User: The target is tRNA threonylcarbamoyladenosine biosynthesis protein TsaE, from an Actinomycetales bacterium.

Target sequence: MQIKSPEAMQALGKRIGAELKVGDVVALVGPLGAGKTELTKGIAAAFGIEEVTSPTFVIARSYRSNPPLIHMDAYRLLAGANPLFELEDLDLDAEKAITVIEWGGELVEKISNQYLEIQINRDSDIREVSIVGHGSRWQGFSI

Starting minibinder: MKIIEDEEKGEVYVEADRAREIRDVYKRLYKEYPNWAIIADFGFENGKYTLLFRWMDYEELRKNQ

All structures and outcomes here are computed predictions, unconfirmed by experiment.

Is the R20D, Y30R mutant a gain or a loss for binding?

Reply: A predicted loss. Originally, binder Arg20 rests against target Asp89, and binder Tyr30 hydrogen-bonds to target Arg64. The mutant cannot be placed reliably. Each change would bring like charges together, so either may be responsible.

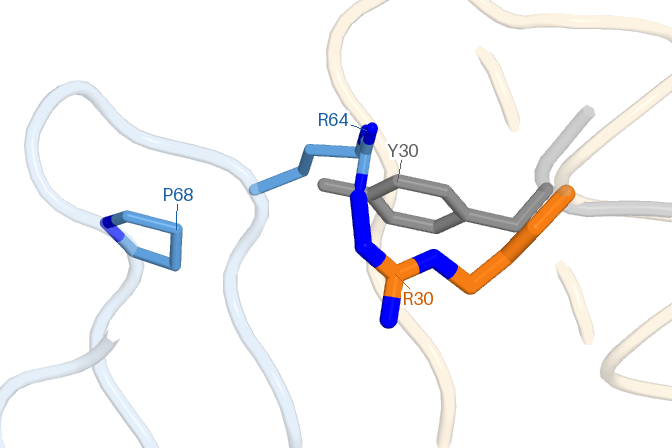
Y30R near target Arg64 and Pro68, with the old side chain gray, the new one orange and target residues blue. The close-ups each come from a single predicted structure, whose polar contacts are dashed; the discussion ignores those that don't recur across predictions.

User: Does R23Y with Y58D make binding tighter, looser or the same?

Reply: Far looser, as modelled. Binder Arg23 originally meets target Leu90, while binder Tyr58 grazes target Arg64. No dependable complex emerges for the mutant, leaving the cause unclear.

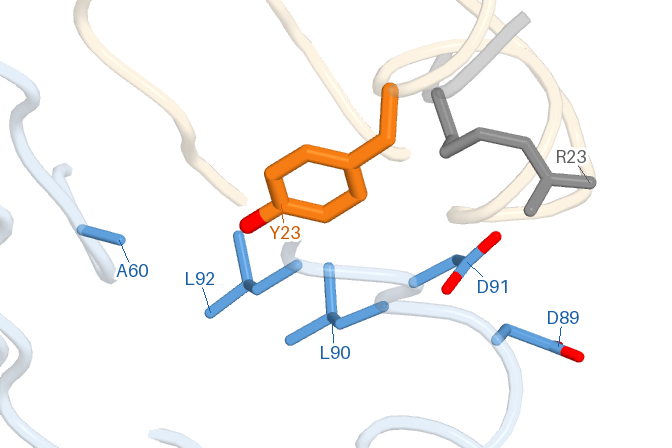
R23Y near target Asp89, Leu90 and Asp91.

User: Does Y30F raise binding?

Reply: No, it lowers predicted binding. Binder Phe30 still lies against target Arg64 and keeps its backbone hydrogen bond there, but the side-chain bond disappears with the hydroxyl, which probably explains the loss.

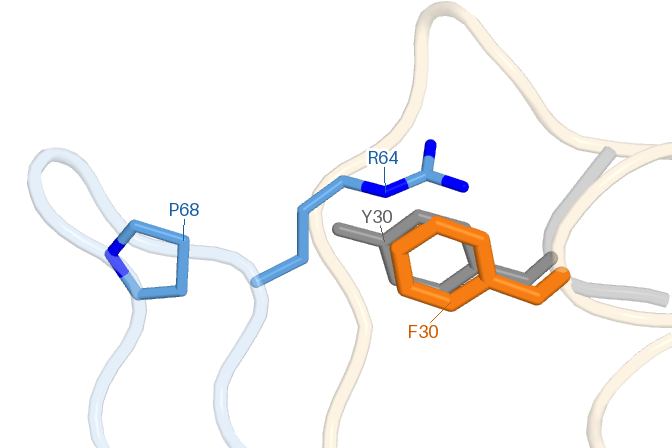
Y30F beside target Arg64 and Pro68.

User: Would switching to A37E improve the binder?

Reply: No, it is a predicted setback. Alanine and glutamate alike only brush target Arg64, and no salt bridge forms. Elsewhere, binder Arg20 leaves target Asp89, but the local contacts offer no explanation.

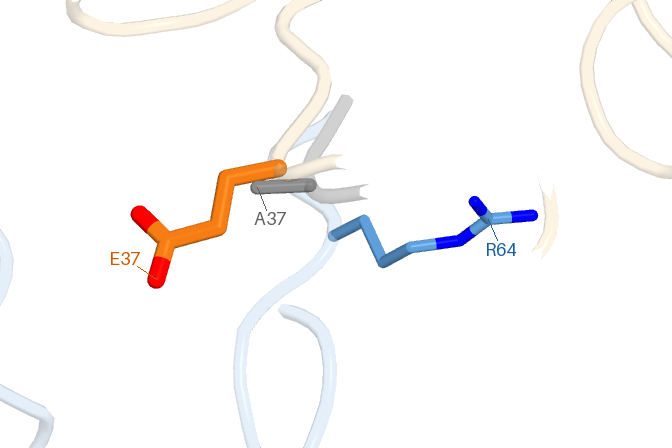
A37E beside target Arg64.

User: Should I prioritize Y58L with L61V?

Reply: No, expected binding falls. In the starting design, binder Tyr58 skims target Arg64 and binder Leu61 sits against target Ser65. Smaller side chains may support this helix less well, though the mutant's placement is uncertain.

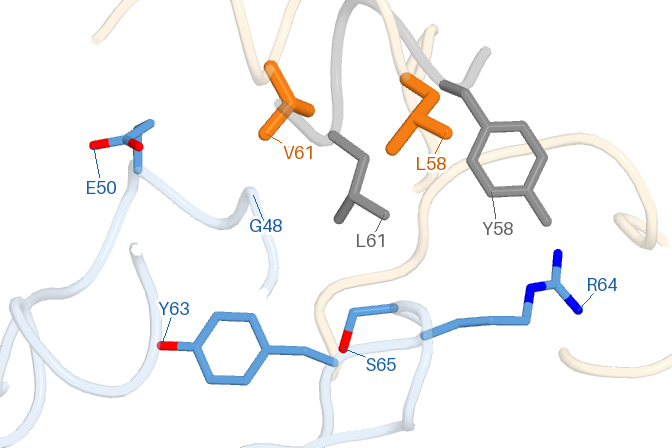
Y58L and L61V near target Tyr63, Arg64 and Ser65.

User: Would K27R with L61F outcompete the starting design?

Reply: Plausibly yes, by the prediction, and it becomes the working design. Binder Arg27 keeps lysine's salt bridges to target Asp91 and Asp93. Binder Phe61 reaches target Tyr63 as well as Ser65, and binder Gln65 picks up target Gly48 and Ile49. The larger ring may seat the second helix better, but neither change is tested alone.

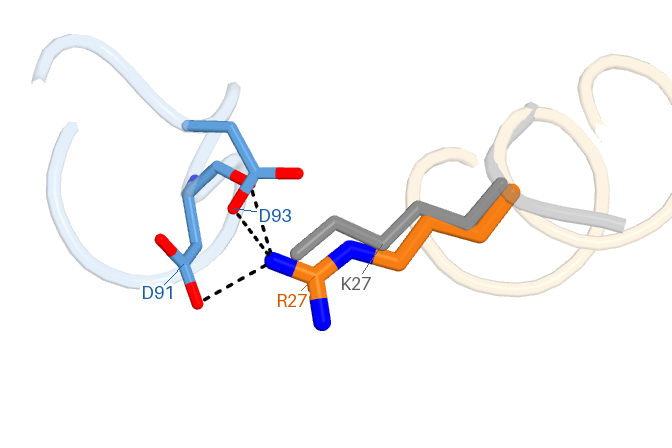
K27R beside target Asp91 and Asp93.

User: Is Y49L with Q65E a gain or a loss?

Reply: Seemingly a loss in computed binding. Binder Leu49 touches target Glu86, whereas Tyr49 has no stable contact in the working design. At the binder's tip, however, Glu65 gives up glutamine's contacts with target Gly48, Ile49 and Glu51. A negative charge may be unwelcome beside that acidic loop.

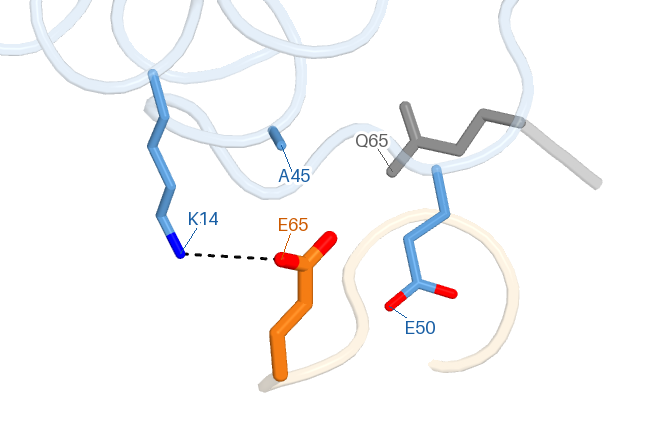
Q65E near target Lys14, Ala45 and Glu50, with the old binder laid onto the new pose.

User: What is the verdict on Y49W: tighter, looser or the same?

Reply: Tighter in the prediction, so it is kept. On the binder's fourth strand, Trp49 reaches target Ile59, Pro83, Glu86 and Leu90 and hydrogen-bonds to Glu86. The broad indole probably covers a largely hydrophobic patch that tyrosine fails to hold.

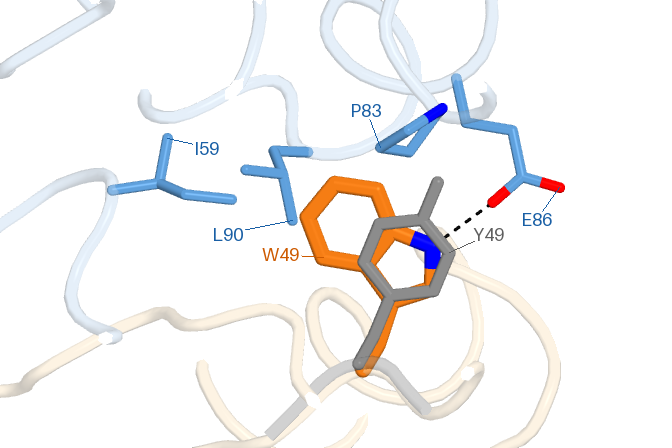
Y49W among target Ile59, Pro83, Glu86 and Leu90.

User: Does I38E with F42W raise binding?

Reply: No, predicted binding drops sharply. Both sit on the binder's third strand, which pairs with a target strand. Binder Glu38 adds a salt bridge to target Arg64, and binder Trp42 a hydrogen bond to target Ser62. Yet the binder shifts, and its Tyr26, Trp36 and Asp41 each lose a contact. Tryptophan may be too bulky for phenylalanine's site against target Ala60, Leu90 and Leu92, though I38E could share the blame.

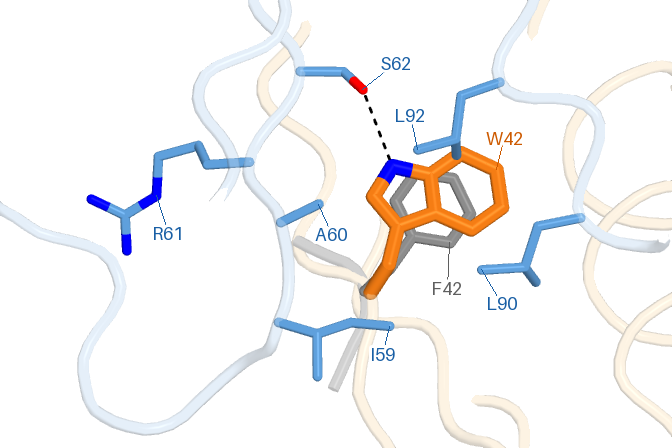
F42W among target Ala60, Ser62, Leu90 and Leu92.

User: Would Y26F with F44A improve on the working design?

Reply: No, it is a large predicted setback, with no trustworthy pose. The changes remove the binder Tyr26 hydroxyl that bonds to target Ser62 and the binder Phe44 ring that meets target Pro83. Either loss could contribute.

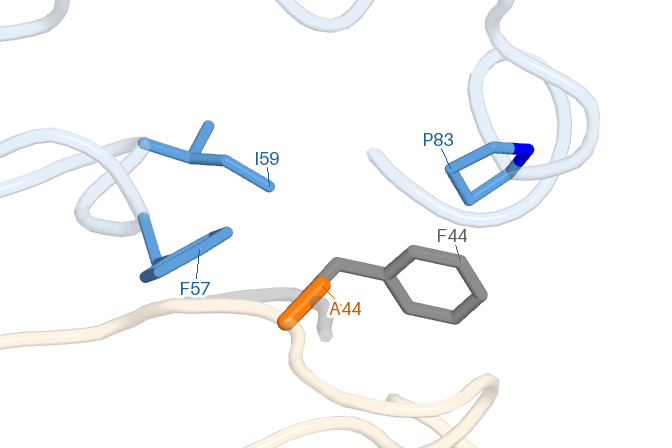
F44A near target Phe57, Ile59 and Pro83, with the mutant laid onto the earlier design's pose.

User: Does Y30R with D41E deserve priority?

Reply: No, modelled binding falls steeply. Binder Arg30 gains a salt bridge to target Asp93, but puts a positive charge beside target Arg64, where tyrosine's ring otherwise lies. Binder Glu41 preserves aspartate's contacts with target Val58 and Arg61. Repulsion is the likelier cause and fits the earlier Y30R mutant, although neither isolates it.

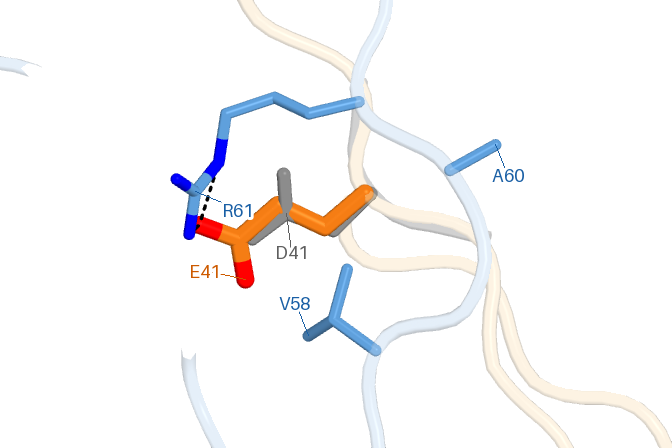
D41E beside target Val58, Ala60 and Arg61.

User: Would F44L with T50I outcompete the working design?

Reply: It is predicted to, and both changes carry forward. Binder Leu44 keeps the backbone pairing with target Phe57, trades target Pro83 for Ile59, and bonds through its backbone to target Arg76. Binder Ile50 lightly touches target Phe57, where threonine has no lasting contact. Together they may fit this end of the target strand more snugly.

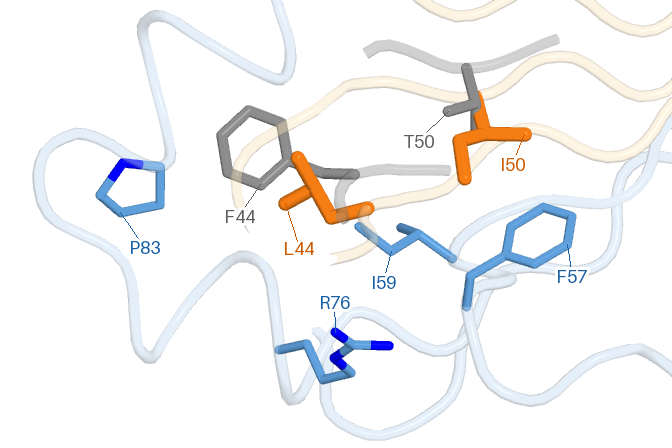
F44L and T50I near target Phe57, Ile59, Arg76 and Pro83.

User: Is Y33W with L44M a gain or a loss?

Reply: A loss, according to the prediction. Binder Trp33 retains tyrosine's backbone bond to target Arg64. Binder Met44 still pairs with target Phe57 but loses Ile59 and Arg76, and binder Phe61 leaves target Tyr63. Branched leucine may fit better than flexible methionine, though Y33W may also matter.

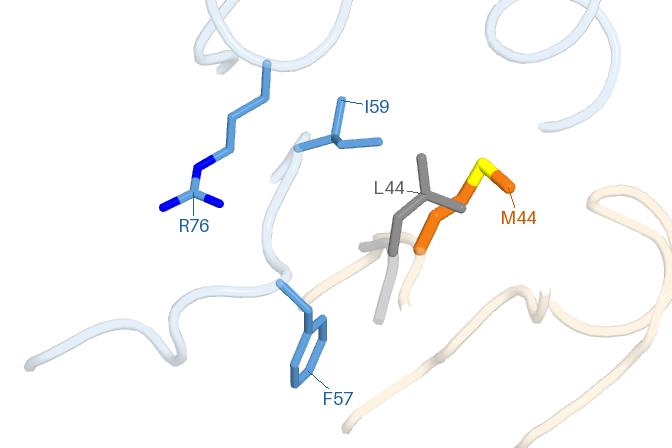
L44M near target Phe57, Ile59 and Arg76.

User: Is I39Y with N64I tighter, looser or the same?

Reply: Much looser, as computed. Binder Tyr39 meets target Arg61 and Tyr63 as isoleucine does, and binder position 64 makes no stable contact either way. The pose moves, however, costing contacts at binder Asp41, Trp49 and Phe61. The larger ring may push the partners out of alignment.

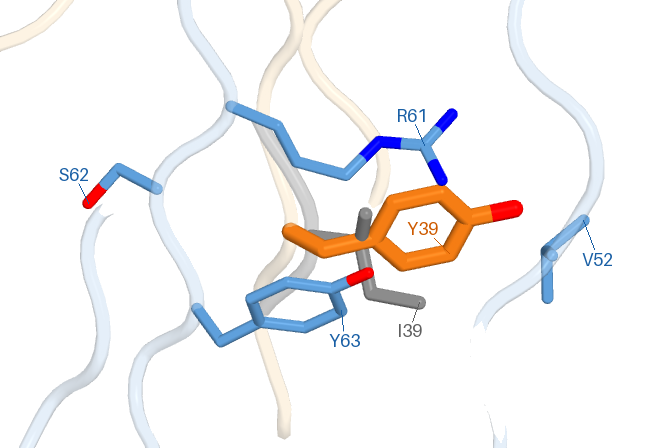
I39Y near target Val52, Arg61 and Tyr63.

User: Does R27N with W36L raise binding?

Reply: It does in the prediction, and both join the working design. Binder Asn27 gives up the salt bridges to target Asp91 and Asp93, while binder Leu36 keeps the backbone bond to target Arg64. Binder Arg23 trades its salt bridge with target Asp91 for a bond to that residue's backbone. Binder Phe61 gains contact with target Ile49 and Ser65, but binder Tyr26 loses target Ser62. This mixed exchange does not clearly explain the gain.

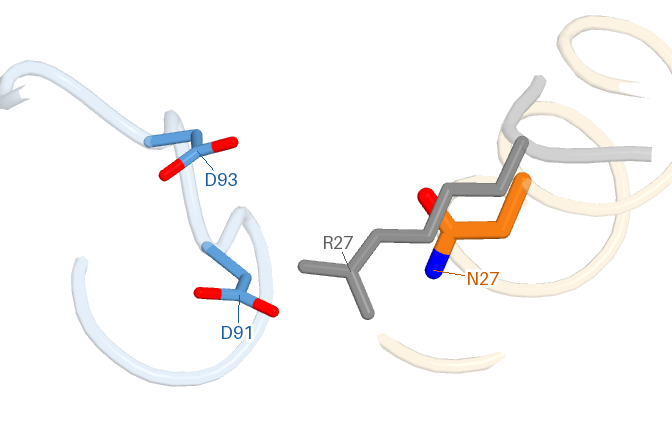
R27N near target Asp91 and Asp93.

User: Would adopting I39L with A40P be an improvement?

Reply: No, a major setback is predicted, and no reliable complex emerges. In the working design, binder Ile39 lies against target Arg61 and Tyr63, and binder Ala40 pairs with the target Ser62 backbone. Proline lacks an amide hydrogen and probably disrupts that pairing, though leucine's effect cannot be separated.

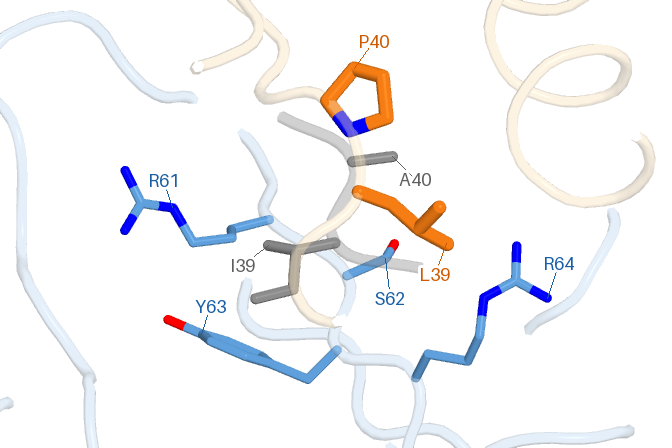
I39L and A40P beside target Arg61, Ser62, Tyr63 and Arg64.

User: Which design is best overall, and what does this target want?

Reply: The best carries K27N, W36L, F44L, Y49W, T50I and L61F. Its interface is modelled with confidence, and its predicted binding is far better than the starting design's.

Final sequence: MKIIEDEEKGEVYVEADRAREIRDVYNRLYKEYPNLAIIADFGLENGKWILLFRWMDYEEFRKNQ

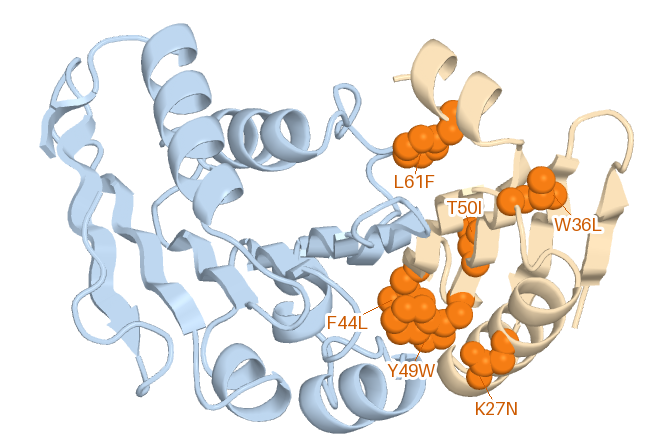
The final complex, with the target pale blue, the binder pale orange and side chains that differ from the start as orange spheres.

The predictions favor a binder strand whose Ile38, Ala40, Phe42 and Leu44 pair with the target backbone from Phe57 to Arg64, with binder Ile39 and Asp41 against target Arg61. They favor hydrophobic cover for target Ile59 and Leu90, most clearly from binder Trp49, and tyrosine at binder position 30 beside target Arg64. Binder Leu44, Ile50 and Phe61 also look useful, though each arrives with another change. Salt bridges from binder position 27 appear dispensable.

Judging from paired changes, the predictions disfavor proline in the pairing strand, bulkier rings at binder positions 39 and 42, alanine or methionine at 44, positive charge at 30 and negative charge at 65.